The target was an autophagy-related protein from Heterotrichida.

Target sequence: MSKSEIKEFKEKTPIEERKAKAAQMLQDNTDKFPIVLLRSKTCKYSLPAHKFIIDGNMTVGGFICAVRKYLWLKPTEGLYLYLQDTLPMLNVKLSDLYRTYSDPDGFLYMVYTNQEDKGF

Starting binder sequence: MEKLEELEEAIKDFRESIKDLIEFIKQVEESLKNGKKLKVTLNPFGLIEVDDPDEIEDAIEVFIKALRRQIKRIKEAIKDVLEEEEEEEEQ

This is the structural model for those sequences.
Amino acid sequence: MSKSEIKEFKEKTPIEERKAKAAQMLQDNTDKFPIVLLRSKTCKYSLPAHKFIIDGNMTVGGFICAVRKYLWLKPTEGLYLYLQDTLPMLNVKLSDLYRTYSDPDGFLYMVYTNQEDKGF
Amino acid sequence: MEKLEELEEAIKDFRESIKDLIEFIKQVEESLKNGKKLKVTLNPFGLIEVDDPDEIEDAIEVFIKALRRQIKRIKEAIKDVLEEEEEEEEQ
């Protein structure tokens, strides 16, 4: 699930290196927040990267629209962003999610899926 | 024709996907020439960091898969236009 994807990502890079990267991204970018967005094992499409620095005023809904663009999803295909195995409300700002749910390493971790495999 | 509009949209998406790949490669070249770590800006995301050659290769493969998907969509849209023309001729 989303915990498995996050665990696998964290095992590739020591925590001190992850902390240093998040701190650098925060220092270089005012009012933007570092996010690690990982592909669910059941999602059939991939983004070209997984580390992002995103405007904190962007809502979850706005972030979903951006992700849909780079996954080239048809209007009829769904996209879901999971935070701690739950779906955050679309109108919540990413800055609010970061303040509440950021990892001790300084990244906000999310997982994306198209949910075609889950039958919603 | 509604099907022709779907074909035009599929072509537009393909051109945008190529543009994104070209921009990614261009920023990779700039980073390599300057001896700096790779940092790529993809709007509307903002800054994306790709730190090592294997990540660059993986990113390129993702762009290639997206292009192949768009080619499939163009092929399907062409079939839909041709089928619509056959239906109109039968009327």

All structures were computer models, and every effect on binding was predicted from them, not measured.

The first mutant was L42E+P44L+A59L+R73W. Binder Leu42, Pro44 and Ala59 had rested against target Tyr70, Ala66 and Pro48, respectively, while Arg73 paired with target Glu77 and hydrogen-bonded to the Trp72 backbone. Introduced into the starting design, the initial baseline, these mutations produced a large predicted loss in binding. No reliable complex emerged, though tryptophan could not have kept the salt bridge.

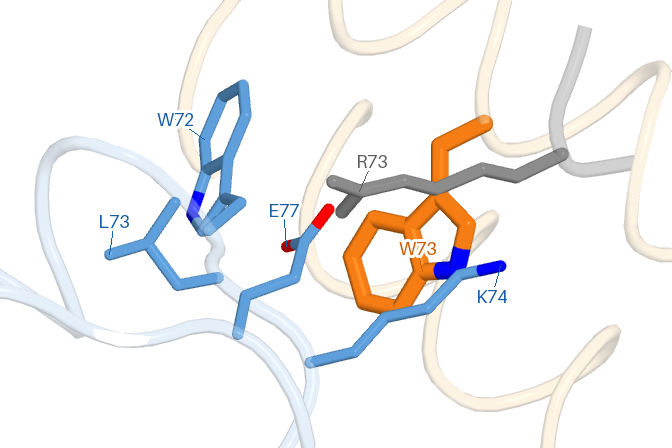
R73W beside target Trp72, Lys74 and Glu77, with the old side chain gray, the new one orange and target residues blue. In every panel, a dashed line is a polar contact in that particular model; the text goes by what most predictions agree on, which may be fewer bonds.

In K39D+L42F+V62I, the binder's Lys39 had formed a salt bridge with target Asp28, Leu42 had touched Tyr70, and Val62 had lain against the Ser46–Pro48 loop. Under these mutations, the modelled interface became far weaker, with no dependable pose. Charge repulsion at Asp28 or crowding by the larger side chains may have contributed.

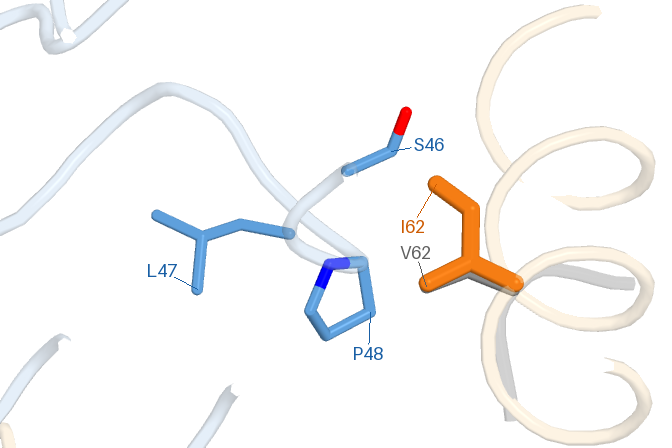
V62I with target Ser46, Leu47 and Pro48.

E16R+L42V+E55R+F63M altered binder residues that met target Trp72, Tyr70, the His50–Lys51 pair (only faintly) and Pro48, respectively. With these in place, predicted engagement was much worse than the baseline's. The binder could not be placed confidently, and the two charge reversals could not be separated from the nonpolar changes.

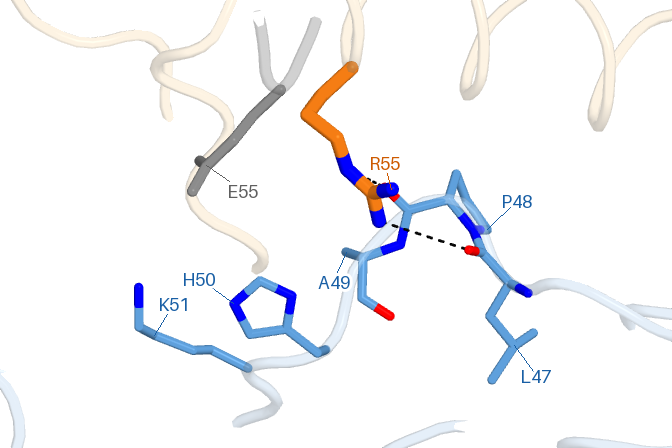
E55R near target Pro48, His50 and Lys51.

G46P+E49S+Q70E replaced binder Gly46, which grazed target Ile53; Glu49, which paired with Lys21; and Gln70, which leaned on Trp72. When the set was introduced, predicted binding was greatly weakened and the pose became uncertain. Proline may have distorted the binder's second strand, and serine lacked the charge for a salt bridge.

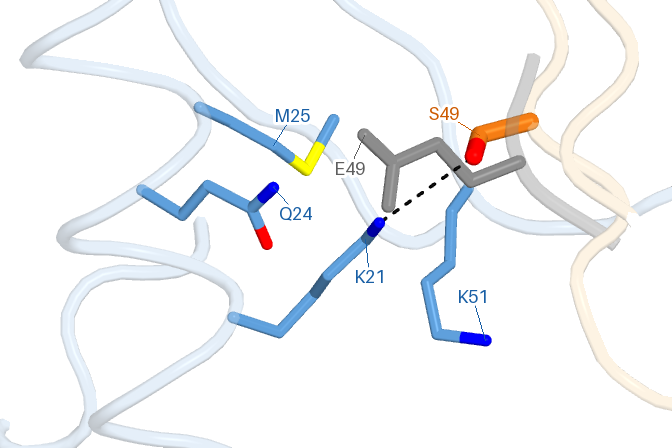
E49S with target Lys21, Gln24 and Met25.

P44I changed only the binder's loop proline, which sat against target Ala66. The predicted interaction suffered severely, leaving no credible pose. Since isoleucine is also nonpolar, the proline's compact ring or its restraint on the backbone probably mattered.

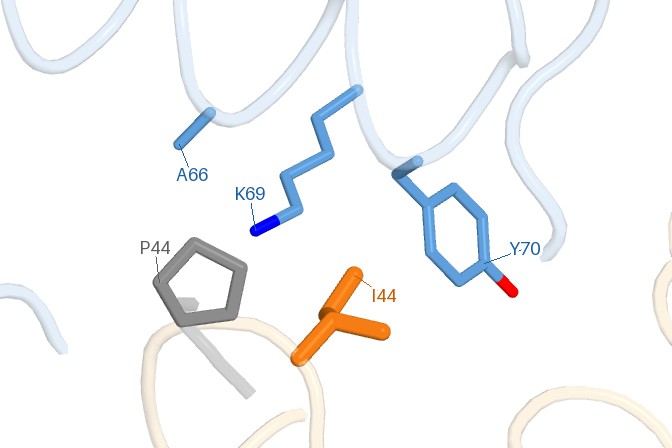
P44I with target Ala66, Lys69 and Tyr70.

E55Q neutralized a glutamate in the binder's second helix that only brushed target His50 and Lys51. It produced a large predicted loss in binding, without a trustworthy complex. Such light contact did not explain the result, although longer-range attraction to Lys51 would fit both this mutant and the one containing E55R.

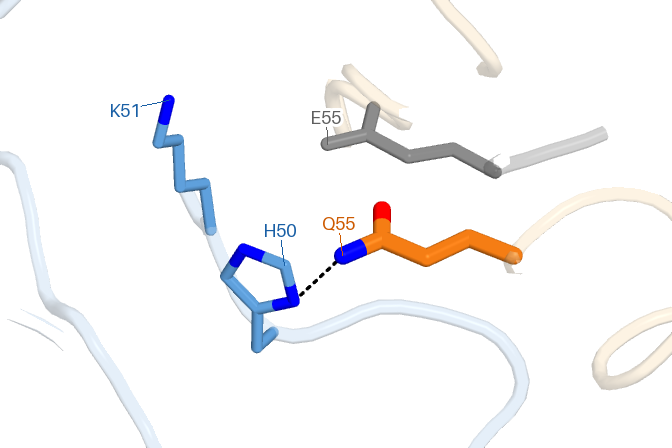
E55Q beside target His50 and Lys51.

D13W+E16Y+N43M+V62M involved binder Asp13 and Glu16, both against target Trp72; Asn43, whose backbone hydrogen-bonded to Tyr70; and Val62, on the Ser46–Pro48 loop. The modelled interface became much weaker, and no settled pose was found. Added bulk or lost negative charge could have been responsible.

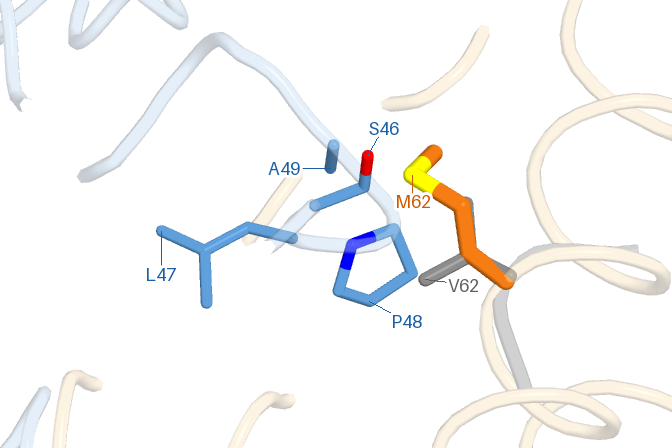
V62M with target Ser46, Leu47 and Pro48.

F45L shortened a residue in the binder's second strand that occupied a hydrophobic pocket of target Leu47, Phe52, Ile54, Phe63, Ala66, Val67 and Tyr70. With leucine in place, the target was predicted to be engaged better, and this mutant became the baseline. Leucine lost touch with Leu47 and Ile54 but kept the rest. The smaller, still nonpolar side chain may have settled in with less strain.

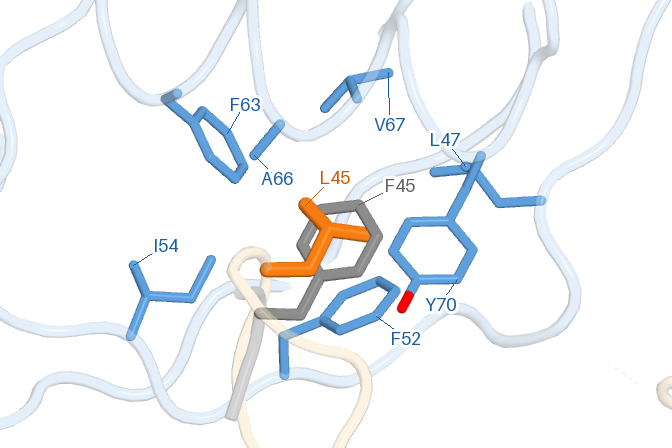
F45L among target Leu47, Phe52, Ile54, Phe63, Val67 and Tyr70.

In L47I+R69L+Q70N+E90D, binder Leu47 had paired backbones with target Ile53, Arg69 had touched Tyr45 and hydrogen-bonded to the Leu71 backbone, Gln70 had met Trp72, and Glu90 had no lasting partner. Predicted binding was improved, and all four were carried forward. Ile47 preserved the strand pairing, Leu69 and Asn70 only skimmed target Trp72, and binder Glu16 gained a salt bridge to target Lys69. Isoleucine's preference for strands may have helped, but no mutation was tested alone.

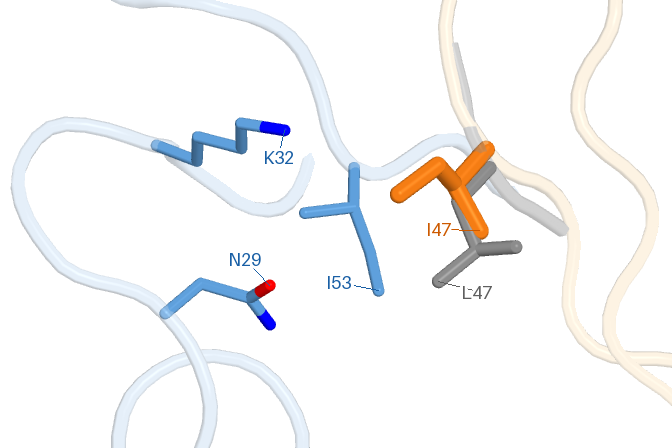
L47I with target Asn29, Lys32 and Ile53.

L45H+V62W+R73A changed the binder's pocket leucine, its valine on the target's Ser46–Pro48 loop and its arginine beside target Trp72, Lys74 and Glu77. The predicted interaction suffered badly, and no reliable pose remained. A polar ring in the pocket, an oversized residue against the loop and the missing salt bridge were all plausible causes.

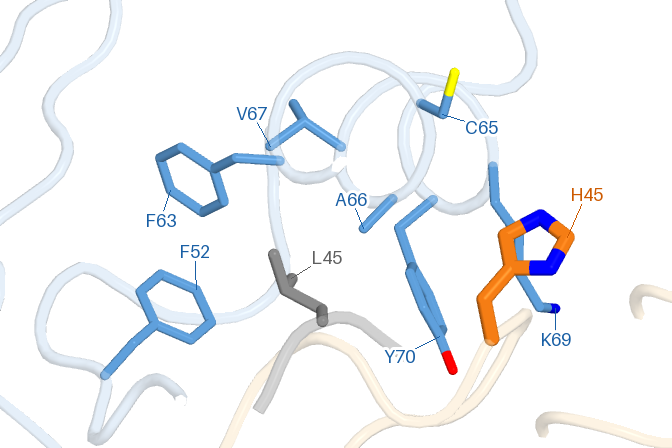
L45H, laid onto the baseline's pose, among target Phe52, Phe63, Val67 and Tyr70.

Before D13G+D20N+E49K, binder Asp13 lay on target Trp72, Asp20 paired with Lys69, and Glu49 bonded to Lys21 and Gln24, close to the like-charged Asp28. These mutations produced a large predicted loss in binding. Gly13 scarcely reached target Trp72, Asn20 rested on Tyr70, and Lys49 paired with Asp28, while binder Glu16 lost its bridge to Lys69. The new contacts, including one between binder Glu55 and target Lys51, apparently did not make up for the lost pairings with Lys21 and Lys69.

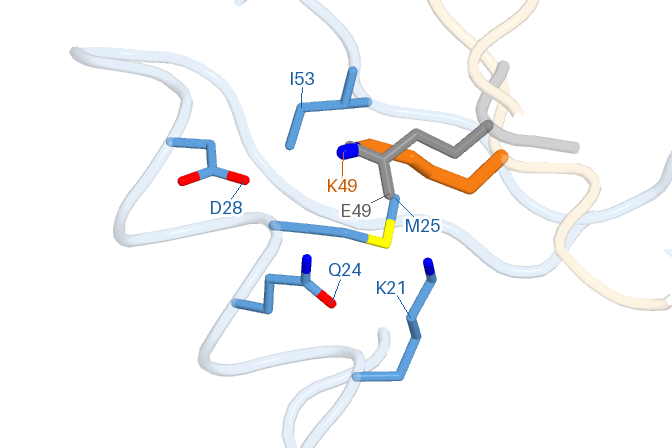
E49K with target Lys21, Gln24 and Asp28.

D13V+S17V+A59L+F63Y replaced binder Asp13 and Ser17, which flanked target Trp72, and Ala59 and Phe63, which covered Pro48. The modelled interface became far weaker, with no convincing placement. Valines may have suited the first helix poorly, or the larger residues may have crowded Pro48.

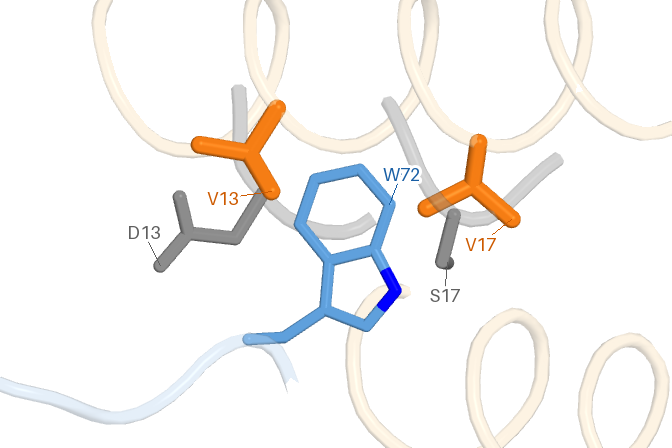
D13V and S17V beside target Trp72.

In K39T+L42I+P44N+V62A, binder Lys39 had by then only grazed target Asp28, while Leu42 touched Tyr70, Pro44 touched Ala66 and Lys69, and Val62 met the Ser46–Pro48 loop. Predicted engagement was much worse than the baseline's, and the pose was unresolved. Losing the proline might have sufficed, as it had in P44I.

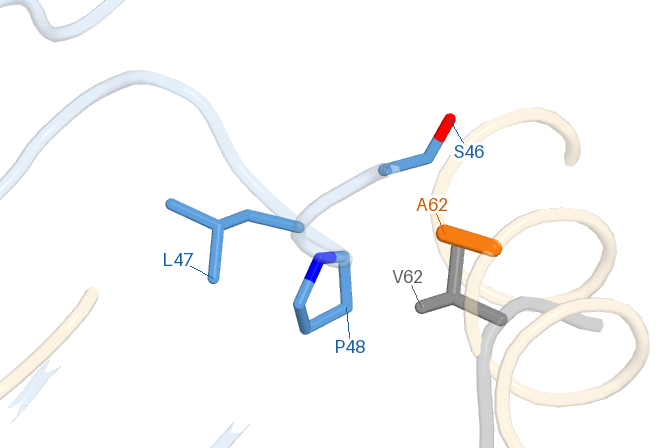
V62A with target Ser46, Leu47 and Pro48.

K39E+L45E+E49D altered the binder's lysine near target Asp28, its pocket leucine and its glutamate at target Lys21 and Gln24. Predicted binding was sharply weakened, and no dependable complex was obtained. Burying a carboxylate in the hydrophobic pocket seemed the likeliest cost, perhaps compounded by repulsion from Asp28.

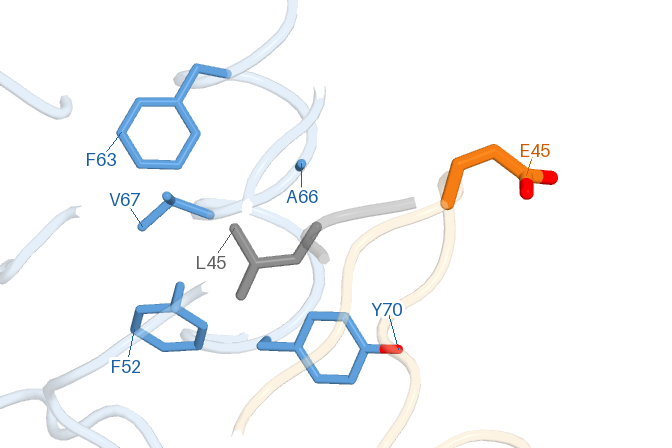
L45E, laid onto the baseline's pose, among target Phe52, Phe63, Val67 and Tyr70.

D20E+E49D+Q91D lengthened the binder acid paired with target Lys69, shortened the one paired with Lys21, and changed a terminal residue with no steady partner. The predicted interaction benefited, and this mutant became the baseline. Glu20 kept its salt bridge and added packing and a hydrogen bond to target Tyr70. Asp49 held Lys21 and Gln24 but was no longer close to Asp28, which paired again with binder Lys39. Binder Leu69 also met target Tyr45, while Glu16 gave up its bridge to Lys69. Better reach and reduced repulsion may both have helped, and E49D alone probably did not explain the preceding loss.

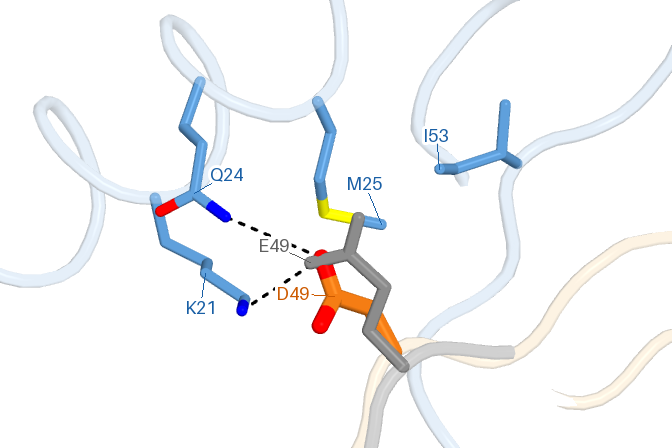
E49D with target Lys21, Gln24 and Ile53.

N43K changed a binder loop residue whose backbone hydrogen-bonded to target Lys69 and Tyr70. It produced essentially no net change in predicted binding and was not kept. Lysine retained those bonds, presumably because they depended on the main chain.

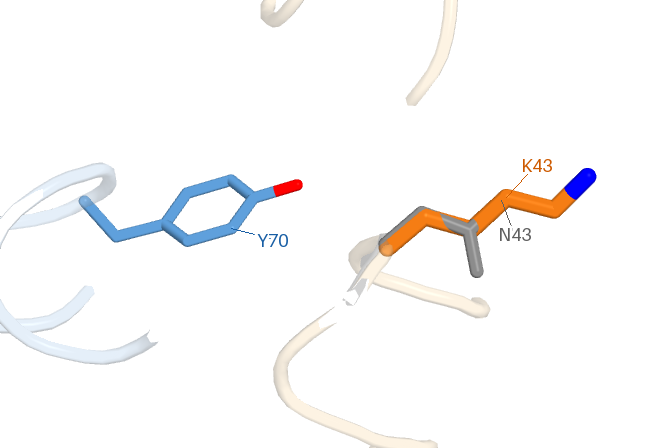
N43K beside target Tyr70.

The best design combined F45L+L47I+R69L+Q70N+E90D+D20E+E49D+Q91D. It had a confidently modelled interface and far better predicted binding than the start.

Final binder sequence: MEKLEELEEAIKDFRESIKELIEFIKQVEESLKNGKKLKVTLNPLGIIDVDDPDEIEDAIEVFIKALRLNIKRIKEAIKDVLEEEEEEEDD

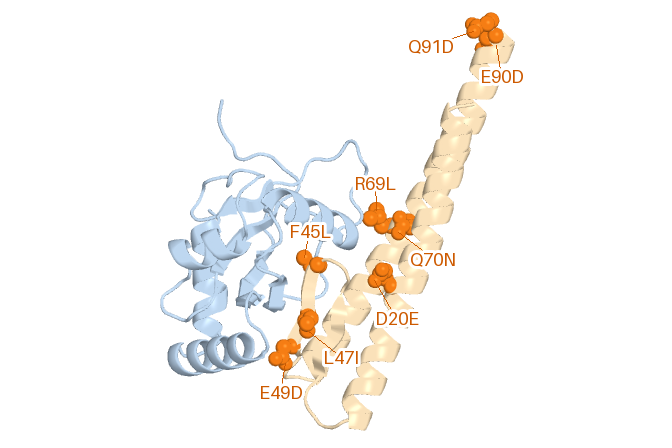
The final complex, with the target pale blue, the binder pale orange and side chains that differ from the start as orange spheres.

For this target, the predictions favored a nonpolar side chain at binder position 45, leucine over phenylalanine, in the pocket of target Phe52, Phe63, Ala66 and Tyr70. Pro44 preceded it, and Ile47 paired backbones with target Ile53. Around this core, the favored design matched charges: Glu20 to target Lys69, Asp49 and Asp51 to Lys21, Lys39 to Asp28, and Arg73 to Glu77. It also kept nonpolar Leu42 on target Tyr70; Ala59, Val62 and Phe63 on the Pro48 loop; and polar Asp13, Glu16 and Ser17 along Trp72. Position 43 tolerated lysine.

The clearest changes to avoid were replacing Pro44 and neutralizing Glu55, each heavily penalized alone. The predictions also disfavored polar or charged residues at 45, loss of the acid at 49, and substitutions at 42, 62 or 73, although that evidence came only from combined mutations.